# Minibinder mutants against a Cohnella N-acetyltransferase

The target was an N-acetyltransferase from Cohnella.

Target sequence: MPSIVLLDMSDPDIAEELWSLQHAAYREEAKLIGVPDLPPLKDTVKDLQTSRETFYGMIDASDGELTGALSTSSGSNGRIVICRVMVRPDRFRQRIGSRLLEHVLFHGQSPRQAKQSVYEVTAEARNIPAIRLYERYGFYRSETYHPLPGVAMIRFVRASSSTTSD

Starting binder sequence: QSPQKITFEYYAFRVRFIAEHGDPDDVRIVRNVLRRMRRLMRRNARVLARLQEADRGIAQGEITAADVQRRLDRIAELVP

Predicted starting complex, target first:
């Protein structure tokens, strides 16, 4: 039975496991989009511990292993920024990304707050799995920008649910 | 590639990054990873024996995390 928990980044074993997961996941993303150098690949364990991000982890109950993680931070105008979505390469096709996203959107806050929050996330244009995931959960494309030659980043926004339920 | 080999490579990747990290806790963390690898490979006696030898060596201070990483590269050739 998997569970999603807030990760205690003061625990060095948890921090190291997240660091290892991040590097494994973003190396796969780097291959997918054809760039060798992604900012998360430069992070140290201490960088993650001091990032001021909130990390949610998917824990496999059978062995206590971290299988995926998602982080958030506060953005401008009260937005919640989804900063990182990471899945262990040996655990693909188990809906881990979907479950983490659902948790943040619908369970990690009061139901009322979650419905009124605006969420933001970015994905590179060639990261089709990430794009499909976000669009499935109601994110729409807000802008595209080019931070580097050959890199197209898409900013996605999920409006408060009051605009869609009414 | 088999699901077992993919998972073995994930654990080997963790040891490589731990060795490159240079953390004072490297021995404890590497031993935790080796324990998970031994559980993964419990039905492959040849691989299991080599993982146990690496664990004993690092536990006794006879080899380093970098030595374990190099052994894992060779052991990976035995994982089908």

All structures and binding effects described here were predicted computationally, and none was measured in an experiment.

## 1. Y10W

Binder Tyr10, in helix 1, rested against target Ala24, Arg88, Pro89 and Asp90. With tryptophan in its place, the mutant ranked far worse than the starting design, which remained the current lead. It could not be placed reliably on the target. The larger indole ring may not have fitted between the target's helix and loop.

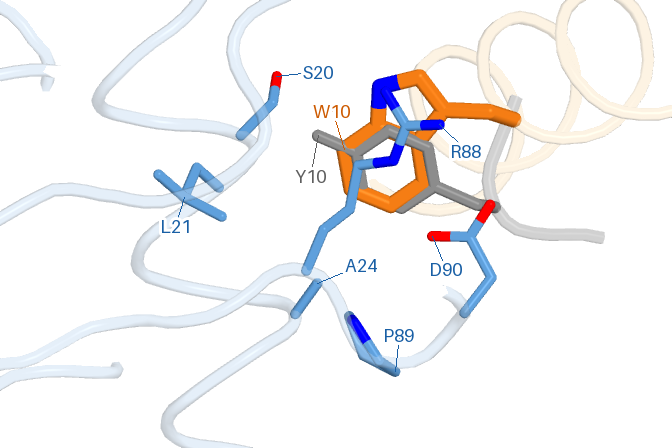
Y10W beside target Ala24, Arg88, Pro89 and Asp90, with the old side chain in gray, the new one in orange and target residues in blue. Throughout, dashed lines are the polar contacts of just the one model drawn; the text counts only contacts that most of the models share.

## 2. F17L and R36P

Binder Phe17, in helix 1, lay against target Trp19 and His23, while Arg36, in binder helix 2, formed a salt bridge with target Glu65. Computed binding went up sharply, and this mutant became the current lead.

Leu17 kept the phenylalanine's partners and added target Ser20, and Pro36 touched Glu65 without the charge pairing. Binder Arg14 gained contact with target Glu17, while binder Tyr11 stopped packing against Glu65. A compact, branched side chain at position 17 may have let the helices sit closer, but the proline could also have reshaped helix 2, so neither mutation could be credited alone.

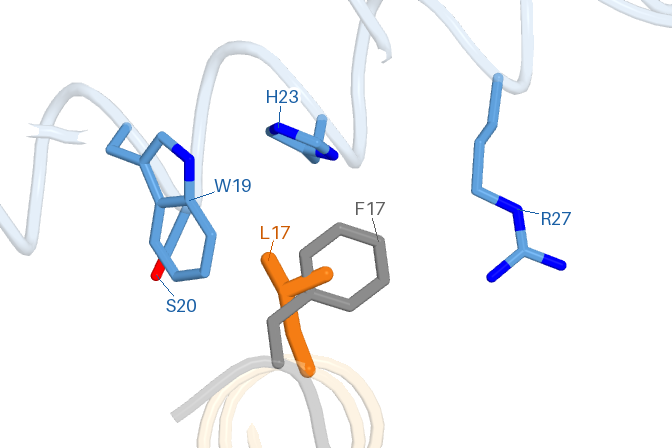
F17L with target Trp19, Ser20, His23 and Arg27.

## 3. Y11H and I18L

In the current lead, binder Tyr11 hydrogen-bonded to target Arg88, and binder Ile18 grazed target Glu16. Changing both helix 1 residues was predicted to impair binding.

His11 bonded to target Glu65 instead, and Leu18 only brushed target Glu16 and Trp19. Binder Arg39 gained a salt bridge to Glu65, but binder Arg14 and Pro36 lost their packing against target Glu17 and Glu65, respectively. These losses may have outweighed the new polar contacts, though it was unclear which mutation was responsible.

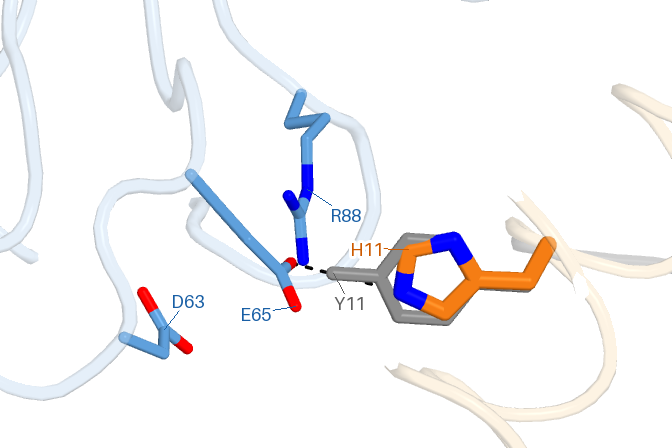
Y11H with target Asp63, Glu65 and Arg88.

## 4. F13E and Q69V

Binder Phe13, in helix 1, covered target His23, Ala24 and Arg27, whereas Gln69, in binder helix 4, had no stable contact with the target. The mutant ranked worse than the current lead.

Glu13 formed a salt bridge with Arg27 but did not reproduce the ring's packing, and Val69 stayed off the interface. Binder Leu17 lost target Ser20, while binder Ile18 settled against target Glu16. The likeliest cost was the loss of nonpolar surface at position 13, although an effect of Q69V could not be excluded.

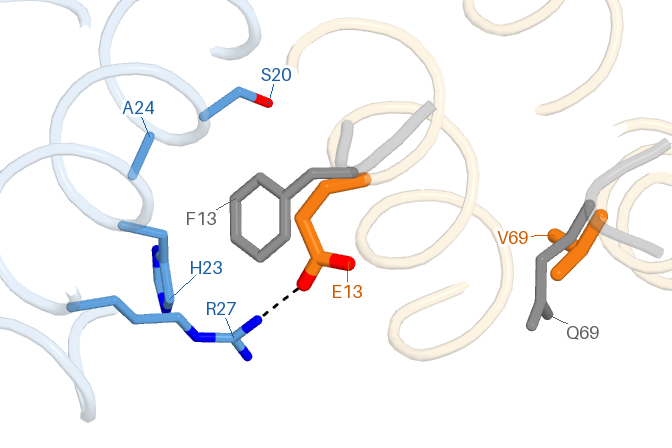
The F13E, Q69V mutant with target Ser20, His23, Ala24 and Arg27.

## 5. L17Y

Binder Leu17 sat among target Trp19, Ser20 and His23. Computed binding fell steeply with tyrosine there. Tyr17 still packed against Trp19 and His23 and made hydrogen bonds to His23 and the backbone of target Leu41, but it no longer touched Ser20. The long, rigid side chain probably disturbed the fit between the helices by more than hydrogen bonding could repay.

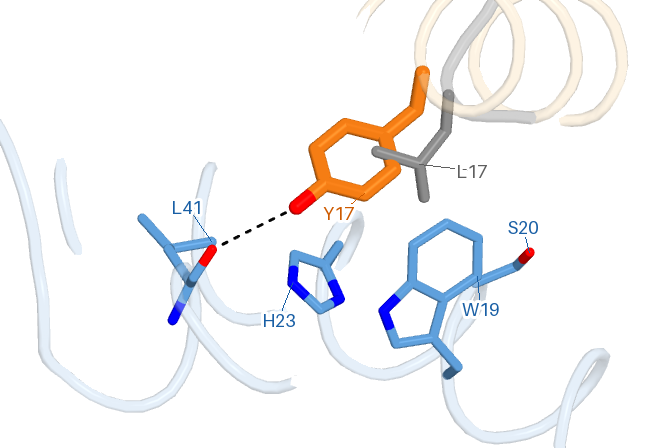
L17Y with target Trp19, Ser20, His23 and Leu41.

## 6. Y10E

In the current lead, binder Tyr10 leaned on target Ala24 and Arg88. The glutamate mutant ranked far worse, and its position on the target was uncertain. Although glutamate can pair with arginine, it lacks the ring's broad packing surface, and its charge may have been repelled by nearby target Asp90.

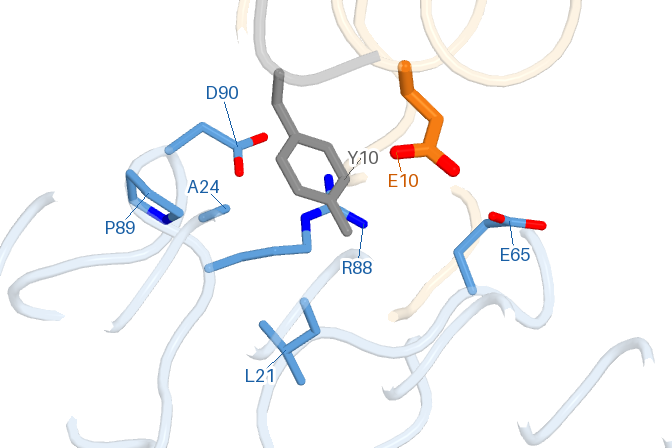
Y10E laid onto the earlier design's pose, with target Ala24, Glu65, Arg88 and Asp90.

## 7. Y10D and F13L

Binder Tyr10 contacted target Ala24 and Arg88, and binder Phe13, a helical turn away, contacted target His23, Ala24 and Arg27. Replacing both rings was predicted to impair binding severely. No dependable complex emerged. The earlier results at position 10 made the short, acidic aspartate the main suspect, but this mutant did not separate the two mutations.

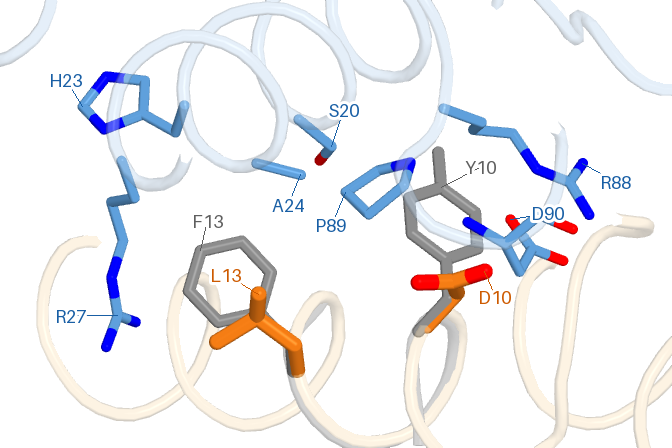
Y10D and F13L laid onto the earlier design's pose, with target His23, Ala24, Arg27, Arg88 and Asp90.

## 8. L17F and N32E

Binder Leu17 touched target Trp19, Ser20 and His23, while Asn32, in binder helix 2, hydrogen-bonded to target Asp13. This mutant ranked far below the current lead, and its contacts could not be assigned with confidence. Glu32 may have been repelled by Asp13, and the bulkier Phe17 may have fitted less well than leucine. The starting design had formed a modelled interface with Phe17, so the ring alone was not a certain explanation.

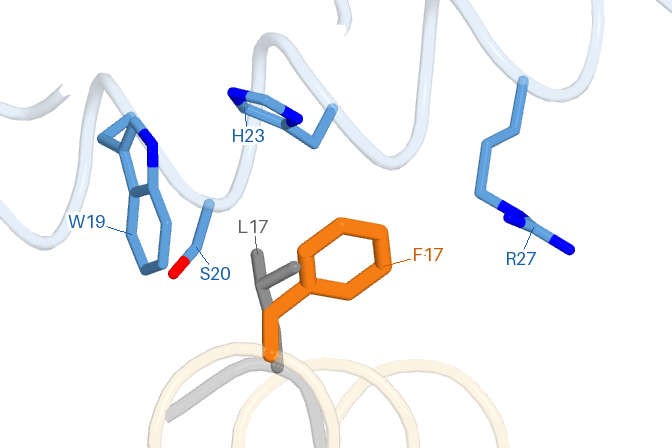
L17F with target Trp19, Ser20, His23 and Arg27.

## 9. I6R

Binder Ile6, early in helix 1, lay against target Asp90. Arginine was predicted to improve binding, and the mutant became the current lead. Arg6 made only glancing contact with Asp90, while binder Tyr10 gained packing against that residue. A positive charge near the acidic loop residue, or better seating of Tyr10, could have accounted for the gain, though no salt bridge appeared.

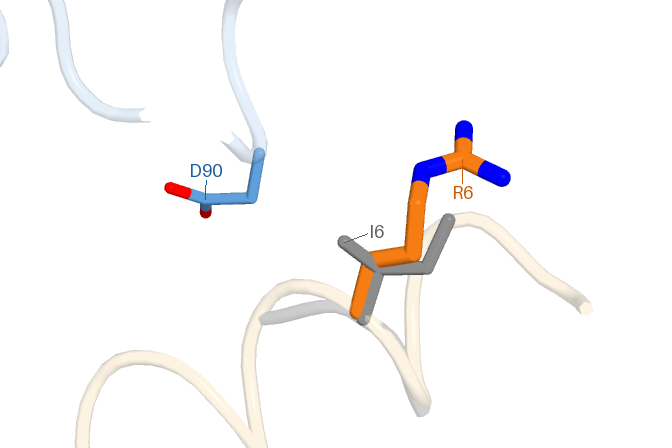
I6R with target Asp90.

## 10. R14E and R28V

Binder Arg14, in helix 1, formed salt bridges with target Glu16 and Glu65 and lay along target Glu17 and Ser20. Arg28, in binder helix 2, paired with target Asp13. Computed binding dropped greatly when both were replaced, and the mutant had no well-defined placement. Glu14 would have faced a cluster of like charges, and Val28 could not pair with aspartate, so both mutations plausibly contributed.

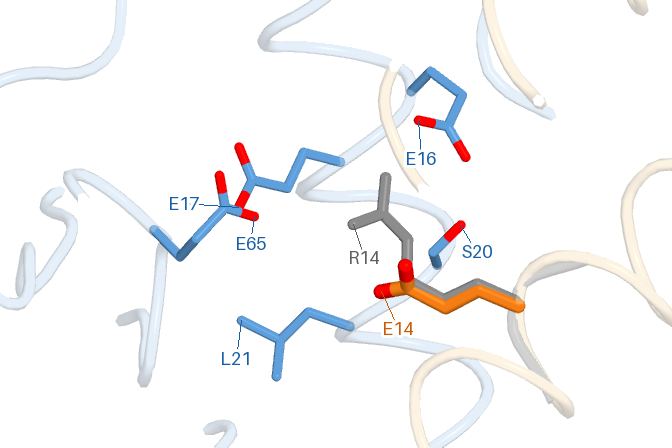
R14E laid onto the earlier design's pose, with target Glu16, Glu17, Ser20 and Glu65.

## 11. Q60A

Binder Gln60, in helix 3, made no lasting contact with the target. The alanine mutant ranked about level with the current lead and was not carried forward. Ala60 also lay away from the interface, which probably explained the lack of effect.

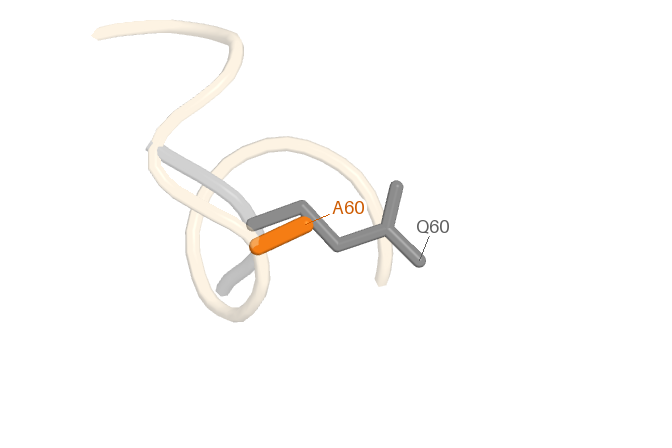
Q60A, with no target residue close enough to be drawn.

## 12. F13N

Binder Phe13 spanned target His23, Ala24 and Arg27. With asparagine there, computed binding went down. Asn13 kept only a faint contact with His23. Binder Leu17 lost target Ser20, and binder Tyr11 gained a hydrogen bond to target Glu65. As with glutamate, a polar side chain seemed unable to replace the packing against Ala24 and the aliphatic stem of Arg27.

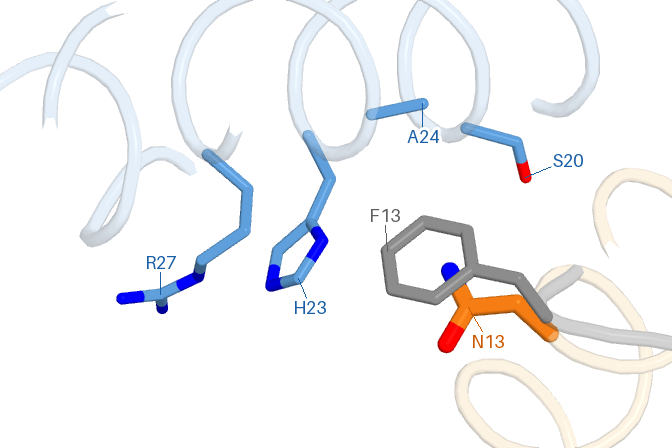
F13N with target Ser20, His23, Ala24 and Arg27.

## 13. D23L and I29A

Binder Asp23, in the loop after helix 1, had no consistent target partner, and Ile29, in binder helix 2, touched target Glu16. The mutant ranked better and took over as the current lead.

Leu23 packed against target Trp19, Ala29 kept the contact with Glu16, and binder Ile18 also came to rest on Glu16. Leucine may have extended the hydrophobic cover over the tryptophan, while the smaller alanine may have allowed a closer approach. Neither mutation was tested alone.

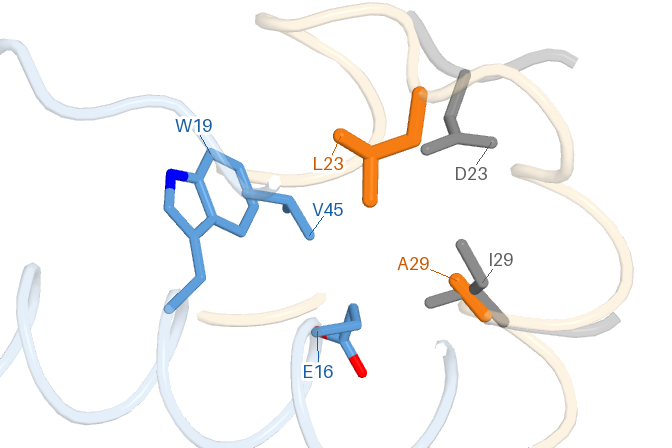
D23L and I29A with target Glu16, Trp19 and Val45.

## 14. F13L

Binder Phe13 still lay across target His23, Ala24 and Arg27. Leucine left computed binding essentially unchanged, and the current lead kept phenylalanine. Leu13 held on to Ala24 and Arg27 but not His23, and binder Leu17 lost target Ser20. A sizeable hydrophobic side chain apparently sufficed here, which pointed further to Y10D as the main problem in mutant 7.

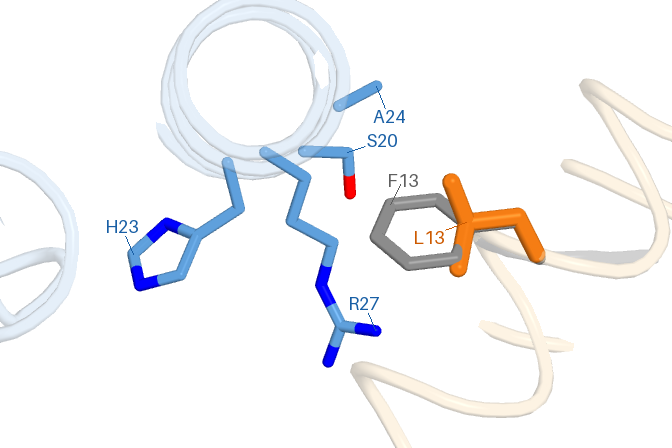
F13L with target Ser20, His23, Ala24 and Arg27.

## 15. L17M

Binder Leu17 nestled against target Trp19, Ser20 and His23. The methionine mutant ranked about the same and was not adopted. Met17 retained Trp19 and His23 without Ser20, suggesting that the serine contact was dispensable. A flexible, nonpolar chain probably adapted to a space that tyrosine fitted poorly.

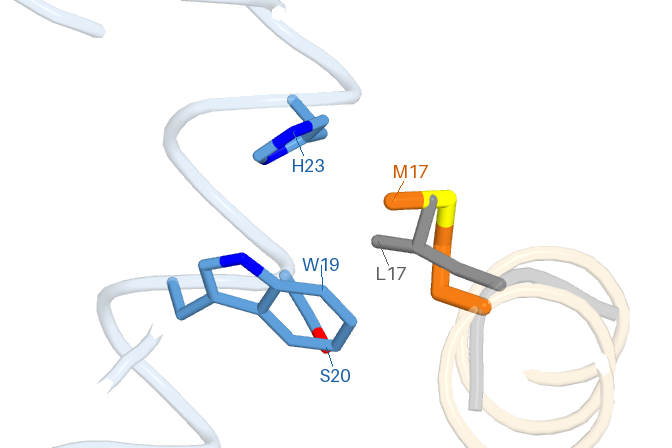
L17M with target Trp19, Ser20 and His23.

## 16. R28F

Binder Arg28 formed a salt bridge with target Asp13. Phenylalanine at this position was predicted to impair binding. Phe28 still touched Asp13, but a neutral ring could not complement the carboxylate, so the charge pairing appeared to matter more than contact alone.

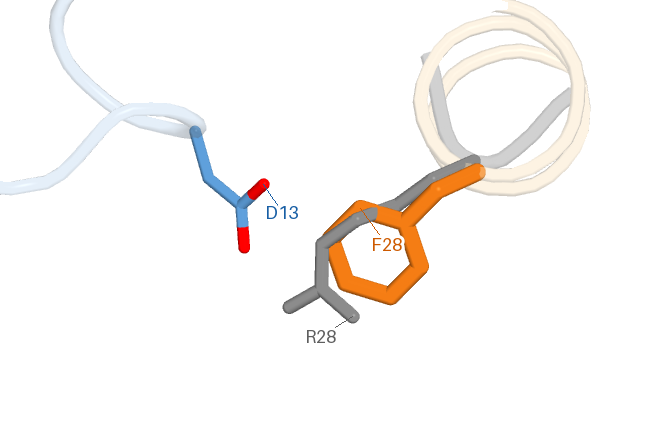
R28F with target Asp13.

## 17. Y11H and R39M

Binder Tyr11 now only skimmed target Asp63, Glu65 and Arg88, and Arg39, in binder helix 2, just reached Asp63. Computed binding held about steady, and the current lead was retained.

His11 hydrogen-bonded to Glu65, while Met39 had no persistent partner. Binder Arg14 lost its salt bridge to Glu65 and its packing against target Glu17, and binder Ile18 lost target Glu16. The new bond may have offset these losses, or the lost contacts may have contributed little.

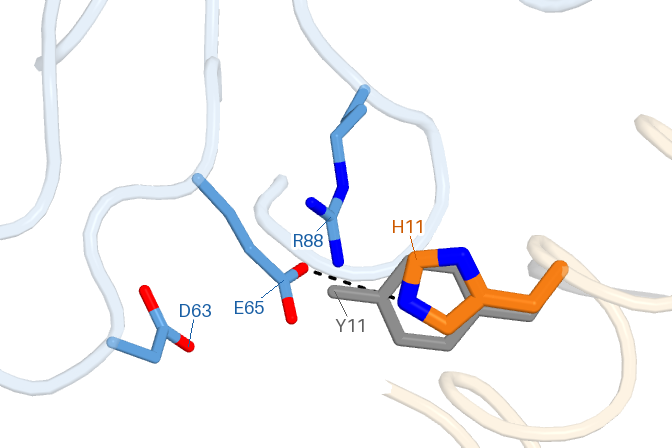
Y11H beside target Asp63, Glu65 and Arg88.

## Final design and target preferences

The best design was mutant 13, which carried I6R, F17L, D23L, I29A and R36P. It ranked far better than the starting design, and its interface was predicted with confidence.

Final binder sequence: QSPQKRTFEYYAFRVRLIAEHGLPDDVRAVRNVLRPMRRLMRRNARVLARLQEADRGIAQGEITAADVQRRLDRIAELVP

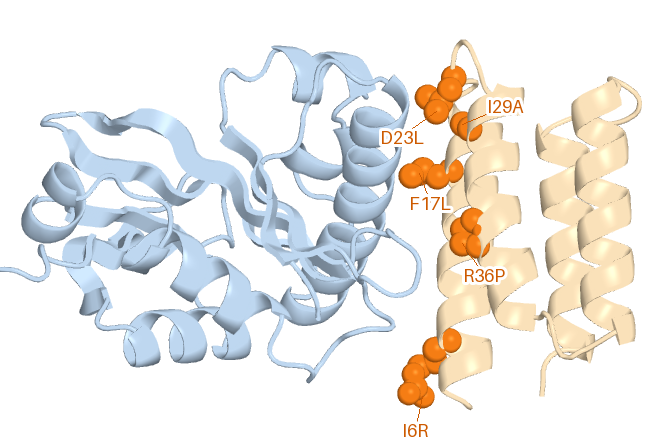
The whole final complex, with the target in pale blue, the binder in pale orange and side chains that differ from the start as orange spheres.

The predictions favored an interface carried by binder helix 1, chiefly positions 10, 13, 14 and 17. Position 10 was best served by tyrosine against target Ala24, Arg88 and Asp90. Position 13 accepted phenylalanine or leucine over target Ala24 and Arg27, and position 17 accepted leucine or methionine against target Trp19 and His23.

Around this core, the predictions favored binder arginines facing acidic target residues: Arg14 at Glu16 and Glu65, Arg28 at Asp13, and Arg6 near Asp90. Binder Leu23 added cover over target Trp19, although it, Ala29 and Pro36 were each favored only as part of a pair of mutations.

The changes to avoid, by these predictions, were tryptophan or an acidic residue at binder position 10, polar residues at 13, tyrosine at 17 and loss of the positive charge at 28. Double mutants also cast doubt on glutamate at 14 or 32 and phenylalanine at 17. New hydrogen bonds or salt bridges at positions 13 and 17 did not substitute for well-fitted nonpolar packing.